The target was a cysteine methyltransferase from Halomonadaceae, possibly a single domain of the protein. Its binding site was a largely helical surface with adjoining loops, where arginines lay among hydrophobic side chains.

Target sequence: MRAQLREQVTTIIARIPSGRVTTYGRIAKMTEGATARSVGAVLRTLPAGHQLPWYRVVAAGGRLADHEGAVEQRQQLAAEGIMFDERGRIPSHYFWPD

Starting nanobody (VHH): EVQLVESGGGLVQPGGSLRLSCAASGFTFSKSLMSWVRQAPGKGLEWVAVILDDGEFIDYVDSVKGRFTISRDNAKKSLYLQMNSLRAEDTAVYYCARYFGDEGAFGIDHLVRGQGTLVTVSS

Here is the predicted structure of the unmutated complex.
């Protein structure tokens, strides 16, 4: 029996290494039927107190969250050693998987 | 300016049913990710169900799967929750919720919700 889409997405997120990032679209490609939008829906509906590294999931082109979420996301990624480019985006060499 | 008005709550016996409605205004409902969240007495918010703007993705918390059905009517800017086989643990204030932004806000803490409608499931 196939794992539900939410379980597939959360399992992938849990495996993103510290100091690395991935995108909604890349996660979707690792699943059996998710889209970037449904990956986003899973992330937005995680229960309070979850321990998943949500901040390691970024938009296409290495863009961070827009507005208030970007501050926390940026802080968490910087604490893991990520160096942002001039436009505040994440360079492609940080992207997981290789 | 975003407004979400929930209705349809009430007192019901275990095994009963209720249908919740949410009237939305002040944003482009037909392009918004919508959900139901609930807060039981003395507890934090719990996500219950989510639906994408086009209905392609629908999901539920495990405890309500098979009993609750989320739906939407984009023409009427309305969100619904059909609740069947209700249990005492479903007692909570139910909120219609809209999430901010595309990629910026994550988790239940980054939503806009209405005032809620109380559902009490009691013998």
């Amino acid at each position: 029996m196939r794992a539900q889409l939410r379980e597939q997405v959360t399992t992938i997120i849990a495996r993103i290494p510290s100091g690395r990032v991935t995108t909604y679209g890349r996660i979707a490609k690792m699943t059996e039927g998710a889209t970037a939008r449904s990956v986003g829906a899973v992330l937005r509906t995680l229960p309070a107190g979850h321990q998943l590294p949500w901040y390691r999931v970024v938009a296409a082109g290495g863009r961070l969250a827009d507005h208030e979420g970007a501050v926390e996301q940026r802080q968490q990624l910087a604490a893991e050693g990520i160096m942002f480019d001039e436009r505040g985006r994440i360079p492609s060499h940080y992207f997981w998987p290789d | 300016e975003v407004q979400l008005v929930e209705s349809g709550g009430g007192l019901v016996q275990p095994g009963g049913s209720l249908r919740l409605s949410c009237a939305a205004s002040g944003f482009t409902f037909s392009k918004s990710l919508m959900s139901w969240v609930r807060q039981a007495p003395g507890k934090g918010l719990e996500w219950v169900a989510v639906i994408l703007d086009d209905g392609e993705f629908i999901d539920y918390v495990d405890s309500v799967k098979g009993r609750f059905t989320i739906s939407r009517d984009n023409a009427k800017k309305s969100l619904y929750l059909q609740m069947n086989s209700l249990r005492a643990e479903d007692t909570a204030v139910y909120y219609c919720a809209r999430y901010f932004g595309d990629e910026g806000a994550f988790g239940i803490d980054h939503l806009v919700r209405g005032q809620g409608t109380l559902v009490t499931v009691s013998s």

All structures and binding outcomes in this ranked series of mutants were predicted by a model, not measured. Numbering is sequential along each chain and follows no antibody scheme.

At the start, the binder's CDR2 lay against the target helix running from Arg37 to Thr45, its framework reached target Gln4 and Arg6, and its CDR3 gathered around target Arg44. Each mutant was made from, and compared with, the best design so far, called the template.

The first mutant combined p.Gly104Pro and p.Leu111Ile in CDR3. Gly104 had grazed target Arg44, and Leu111 had no stable contact. The mutant showed essentially unchanged predicted binding, and the template was kept. Pro104 rested on target Tyr24 in a shifted pose, while binder Phe106 left target Leu43, so gain and loss may have cancelled.

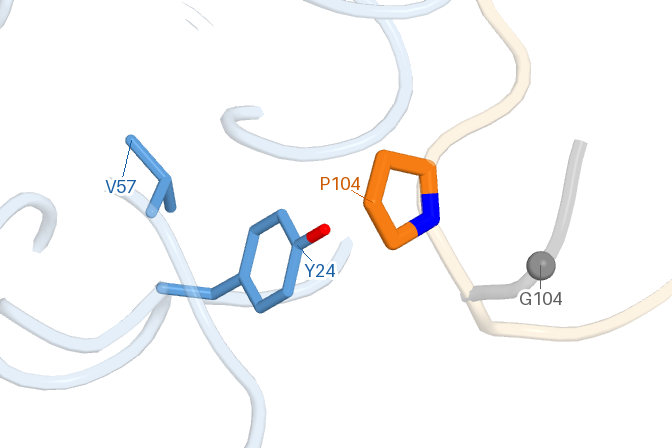
The p.Gly104Pro site near target Tyr24 and Val57, with the old binder laid onto the new pose (old side chain gray, new orange, target residues blue). Dashes in these pictures mark polar contacts in a single prediction; the discussion ignores those that don't recur across predictions.

In CDR2, p.Asp53Phe was paired with p.Phe57Tyr. Asp53 had formed a salt bridge with target Arg37, and Phe57 had covered target Leu5, Ser38, Ala41 and Val42. According to the model, the pair likely diminished binding. No reliable pose emerged, but losing a charge pair or pushing a hydroxyl into a mostly nonpolar patch could each have been costly.

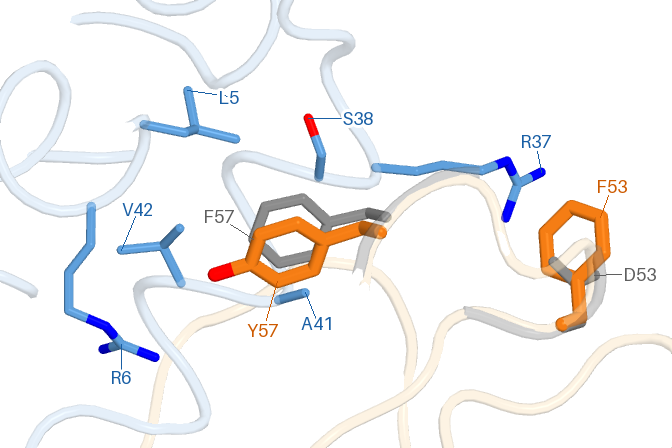
The p.Asp53Phe and p.Phe57Tyr sites with target Leu5, Arg37, Ser38, Ala41 and Val42.

The CDR3 replacements p.Tyr99Trp and p.Asp102Glu altered two neighbours of target Arg44: Tyr99 had packed against it, and Asp102 had shared a backbone hydrogen bond with it. Introducing them decreased predicted affinity. The model could not place this mutant with confidence. Larger side chains may have crowded the arginine, though their effects could not be separated.

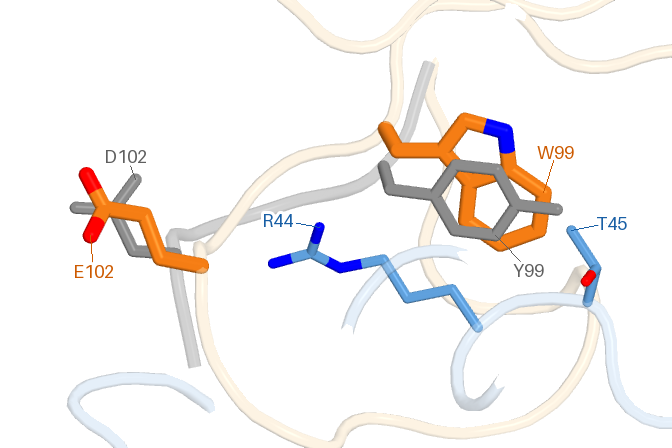
The p.Tyr99Trp and p.Asp102Glu sites with target Arg44 and Thr45.

The same two partners of target Arg44 were next changed by p.Tyr99Asp and p.Asp102His. This mutant showed poorer predicted binding, and its pose was also uncertain. An acid might seem a natural partner for arginine, but the flat tyrosine ring may have offered packing that aspartate could not.

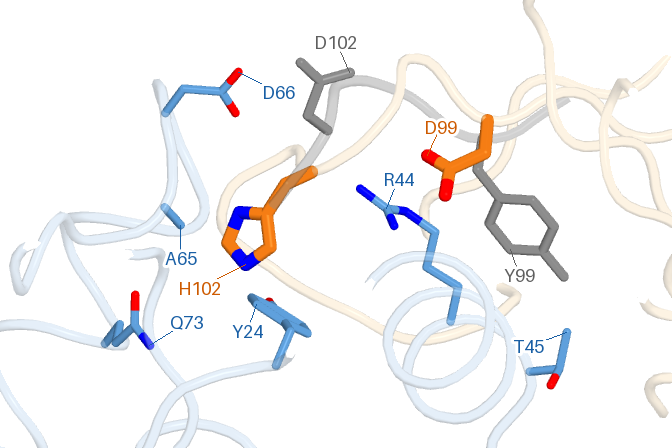
The p.Tyr99Asp and p.Asp102His mutant laid onto the template's pose, near target Tyr24, Arg44, Thr45 and Asp66.

Another mutant joined p.Phe57Val in CDR2 to p.Phe100Leu in CDR3. Phe57 had spanned the patch around target Leu5 and Val42, whereas Phe100 had no lasting contact. The model indicated that binding likely weakened. It gave no dependable pose, although valine was plausibly too short to cover the same surface.

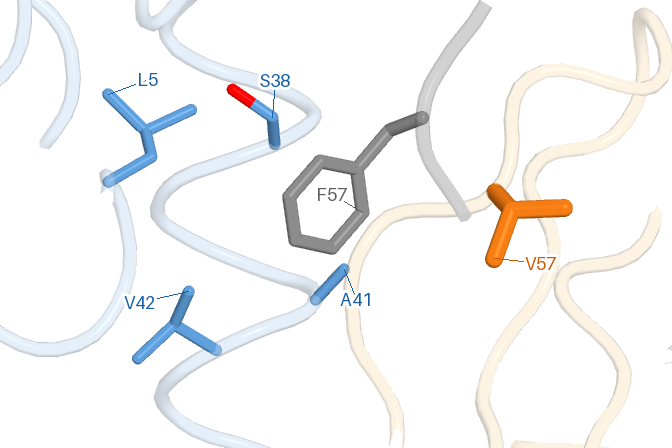
The p.Phe57Val site laid onto the template's pose, with target Leu5, Ser38, Ala41 and Val42.

In CDR3, p.Glu103Thr and p.Gly104Arg made the loop more positive. Both old residues had brushed target Arg44, and Glu103 also target Tyr24. Introducing the pair left predicted affinity about the same, and the template stayed. Thr103 made a backbone hydrogen bond with Arg44 and Arg104 leaned on Tyr24, gains perhaps offset by adding positive charge near an arginine.

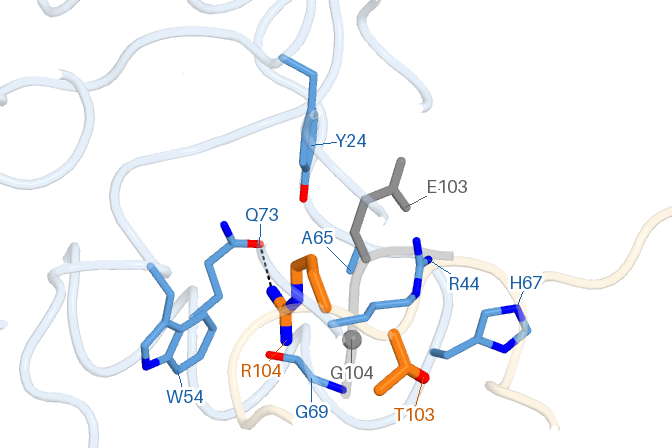
The p.Glu103Thr and p.Gly104Arg sites near target Tyr24, Arg44 and His67, with the old binder laid onto the new pose.

The replacements p.Glu103Phe and p.Ala105Pro fell in the same stretch, where Glu103 had only skimmed target Tyr24 and Arg44, and Ala105 only Arg44. The mutant showed better predicted binding and became the template. Phe103 packed against target Ala59 and Asp66 and made backbone hydrogen bonds with Arg44, Asp66 and His67. Pro105 settled on target Trp54 and Leu43, the latter vacated by binder Phe106. Added nonpolar surface and a stiffer loop may both have helped.

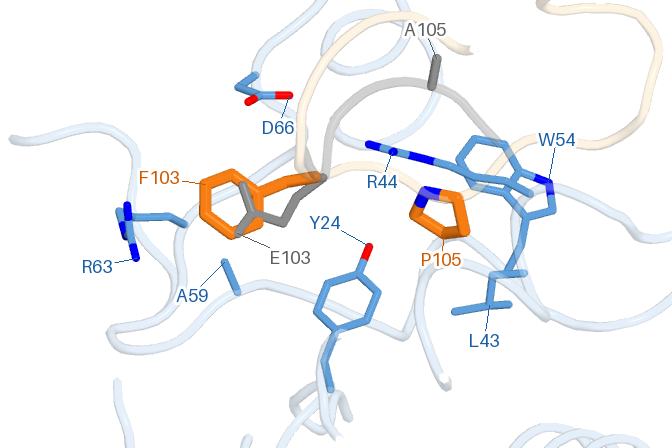
The p.Glu103Phe and p.Ala105Pro sites with target Leu43, Arg44, Trp54, Ala59 and Asp66.

The single CDR3 replacement p.Phe100Gln changed a residue that now had a backbone hydrogen bond with target Arg44. By the model's account, it likely diminished binding. Gln100 only grazed target Arg44 and Glu68, while binder Phe103 stopped packing against target Asp66 and binder Gly104 lost its bond to target His67. The ring had probably helped hold the loop in place.

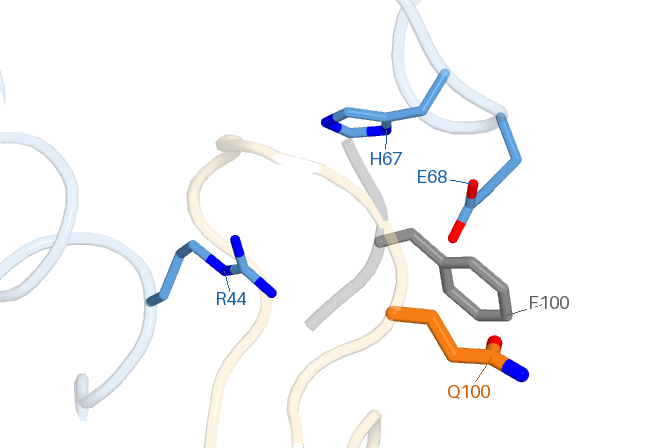
The p.Phe100Gln site with target Arg44, His67 and Glu68.

Next, p.Glu56Asp in CDR2 accompanied p.Gly104Glu in CDR3. Glu56 had no regular partner, and Gly104 had backbone hydrogen bonds with target Tyr24 and His67. Introducing both increased predicted affinity, and they were carried forward. Glu104 kept the Tyr24 bond and both packed against and hydrogen-bonded to His67, while binder Phe103 moved from target Ala59 to Ala36 and Arg37. Asp56 made no stable contact, so the CDR3 rearrangement seemed the likelier cause, though neither replacement was tested alone.

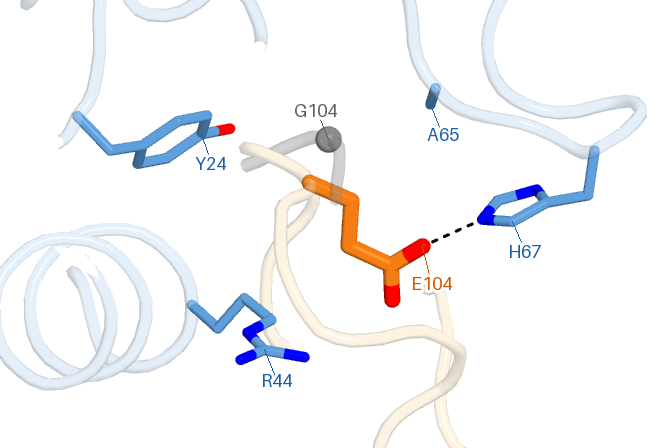
The p.Gly104Glu site with target Tyr24, Arg44, Ala65 and His67.

CDR3 then received p.Gly101Glu and p.Pro105Gln. Gly101 had made a backbone hydrogen bond with target Arg44, and Pro105 had rested on target Trp54. The mutant showed far poorer predicted binding. Gln105 still reached Trp54, but binder positions 101 and 102 lost their bonds to Arg44, and binder Glu104 lost those to target Tyr24 and His67. Glycine permits unusual backbone angles and proline restricts them, so replacing both may have distorted the loop.

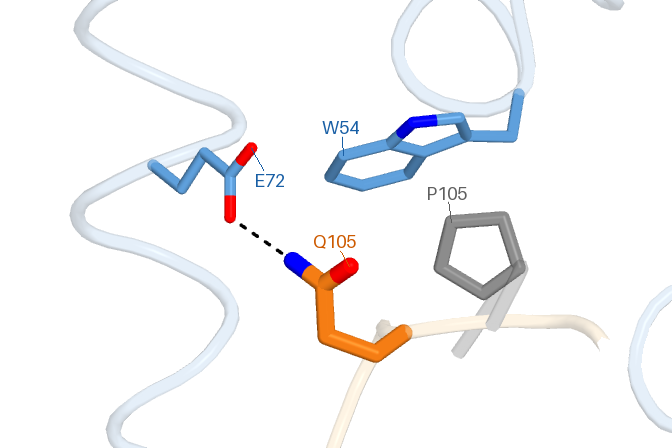
The p.Pro105Gln site near target Trp54 and Glu72, with the old binder laid onto the new pose.

The reversion p.Glu104Gly was combined with p.Phe106Pro, also in CDR3. Glu104 had engaged target Tyr24 and His67, and Phe106 had lain against target Trp54, His67 and Gly69. The model suggested that the pair likely enhanced binding, and this mutant became the template. Gly104 retained the backbone bond to Tyr24, and Pro106 nestled among target Arg44, Leu46, His50 and Trp54. Binder Phe100 gained target Glu68, and binder Phe103 gained target Gly40 and a backbone bond to Arg44. Consecutive prolines may have set a loop shape that made the glutamate dispensable.

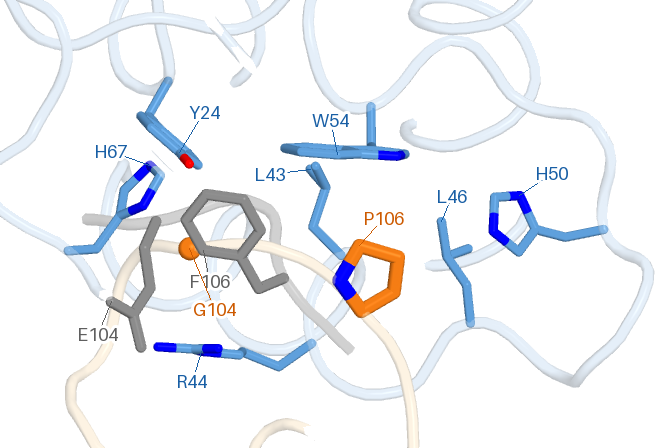
The p.Glu104Gly and p.Phe106Pro sites with target Tyr24, Arg44, Leu46, His50, Trp54 and His67.

Another mutant carried p.Asp53Gly in CDR2 and p.Gly107Asp in CDR3. Asp53 had held its salt bridge to target Arg37, while Gly107 had scarcely met target Arg44. Introducing them decreased predicted affinity. Neither new residue kept a stable contact, and binder Phe103 came away from target Arg37, Gly40 and Arg44. The missing salt bridge was a plausible contributor.

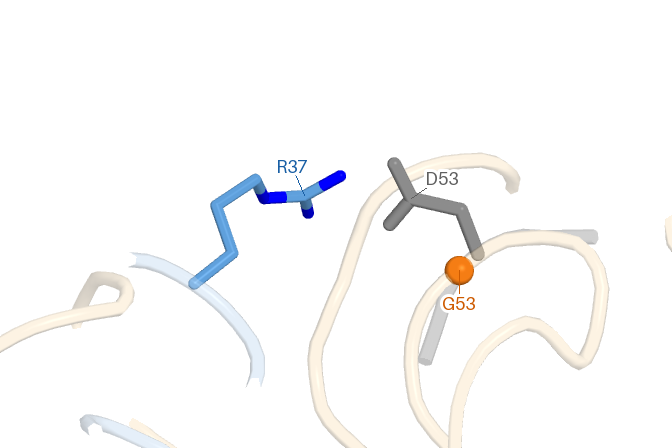
The p.Asp53Gly site with target Arg37.

Within CDR2, p.Phe57Asn was paired with p.Asp59Trp. Phe57 had covered target Ser38, Ala41 and Val42, and Asp59 had formed a salt bridge with target Arg6. The mutant showed poorer predicted binding. Trp59 spread over target Met1, Arg6 and Thr45, but Asn57 only brushed Met1 and Leu5. The new packing apparently did not repay the loss of a hydrophobic anchor and a charge pair.

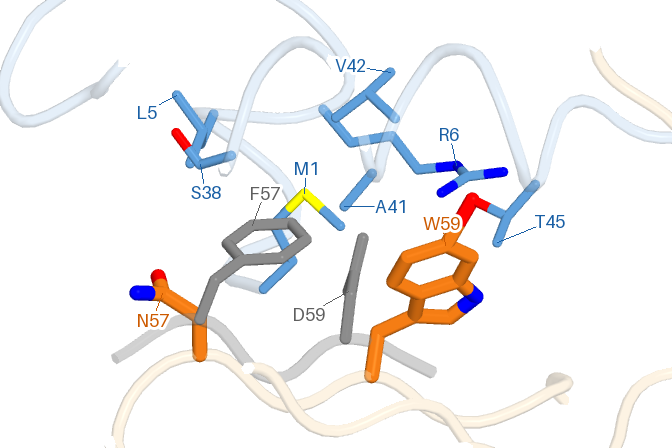
The p.Phe57Asn and p.Asp59Trp sites with target Met1, Arg6, Ser38, Ala41, Val42 and Thr45.

The replacements p.Tyr99Arg and p.Phe103Tyr changed two CDR3 aromatics. Tyr99 had packed against target Arg44, and Phe103 against target Tyr24, Ala36, Arg37 and Gly40, with a backbone bond to Arg44. According to the model, binding likely diminished. Arg99 stayed on Arg44 and added a salt bridge to target Glu68, but Tyr103 kept only Tyr24. Its hydroxyl may have fitted poorly against the helix, or the adjacent arginines may have repelled each other.

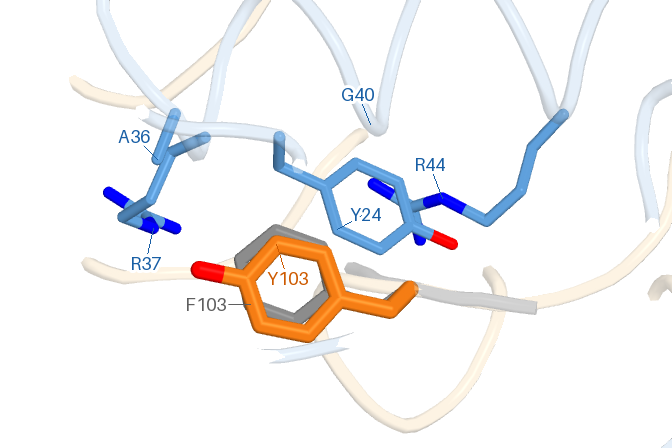
The p.Phe103Tyr site with target Tyr24, Ala36, Arg37, Gly40 and Arg44.

Next came p.Ser35His in CDR1 with p.Asp53Gln in CDR2. Ser35 had lightly touched target Thr45, and Asp53 had paired with target Arg37. Introducing them greatly decreased predicted affinity. Gln53 lay against Arg37 without a salt bridge, and His35 only skimmed target Ala41, Arg44 and Thr45. Binder Leu33, Trp47 and Val50 each lost a contact, suggesting that histidine's bulk disturbed this face and compounded the loss of charge.

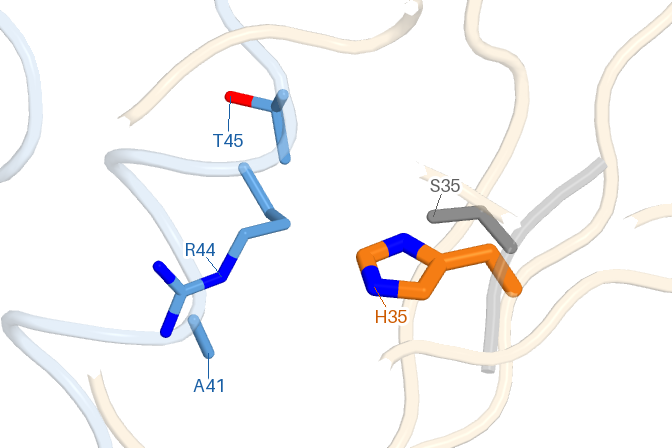
The p.Ser35His site with target Ala41, Arg44 and Thr45.

The CDR3 replacement p.Asp102Glu was then made alone, in a template where Asp102 formed a salt bridge with target Arg37. The mutant showed better predicted binding and was carried forward. Glu102 kept that bridge, and binder Asp54 regained one to the same arginine, perhaps because the longer side chain let the acids share it more easily. This cast suspicion on p.Tyr99Trp in the earlier pairing, although the loop had since changed.

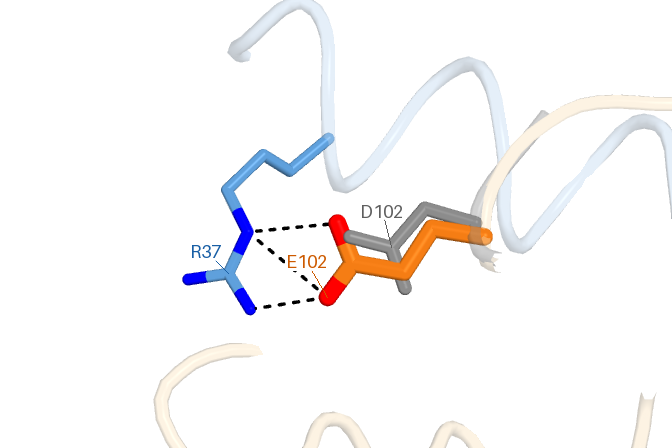
The p.Asp102Glu site with target Arg37.

Tyrosines entered CDR2 and CDR3 through p.Leu52Tyr and p.Gly107Tyr. Leu52 had packed against target Arg37, and Gly107 had grazed target Arg44. The model indicated that binding likely fell sharply. Tyr52 contacted target Arg37 and Ala41 and hydrogen-bonded to the Arg37 backbone, while Tyr107 reached target Glu68 and Gly69. However, binder Phe57 lost target Leu5 and Val42, and binder Phe100 lost Glu68, so the new rings probably displaced existing anchors.

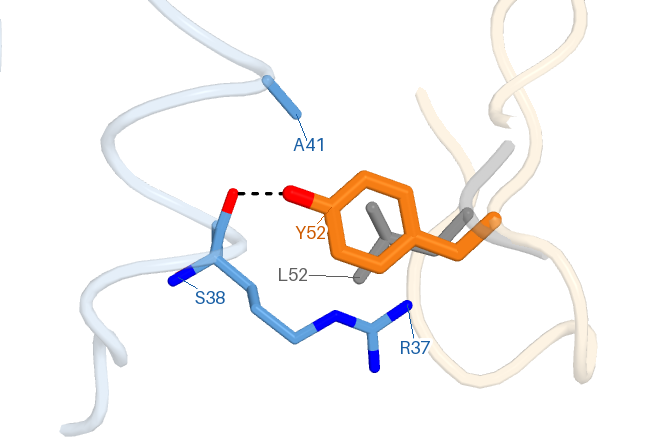
The p.Leu52Tyr site with target Arg37, Ser38 and Ala41.

The best design overall carried p.Glu56Asp, p.Asp102Glu, p.Glu103Phe, p.Ala105Pro and p.Phe106Pro. Its predicted binding was far better than that of the start, and its interface was modelled with confidence.

Final sequence: EVQLVESGGGLVQPGGSLRLSCAASGFTFSKSLMSWVRQAPGKGLEWVAVILDDGDFIDYVDSVKGRFTISRDNAKKSLYLQMNSLRAEDTAVYYCARYFGEFGPPGIDHLVRGQGTLVTVSS

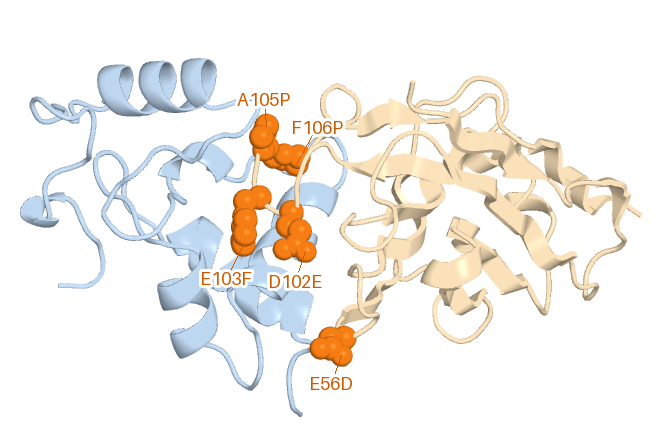
The final complex, with the target pale blue, the binder pale orange and side chains that differ from the start as orange spheres.

Against this target, the predictions favored acids facing the arginines: binder Asp53, Asp54 and Glu102 around target Arg37, and binder Asp59 opposite target Arg6. They also favored nonpolar cover for the main helix, with binder Phe57 on the target's Leu5, Ala41 and Val42 patch, binder Phe103 beside target Tyr24, Ala36 and Gly40, and support from binder Leu33, Trp47, Val50 and Leu52. In CDR3, they preferred aromatic Tyr99 and Phe100 against target Arg44 and Glu68, glycines at 101 and 104 making backbone bonds, and prolines at 105 and 106 against target Trp54.

The predictions disfavored mutants that removed the charge at binder position 53, put polar groups on the phenylalanine anchors, or added bulk at 35, 52, 101 or 107, although most of that evidence came from paired replacements. New contacts often failed to improve predicted binding when they came at the expense of these anchors.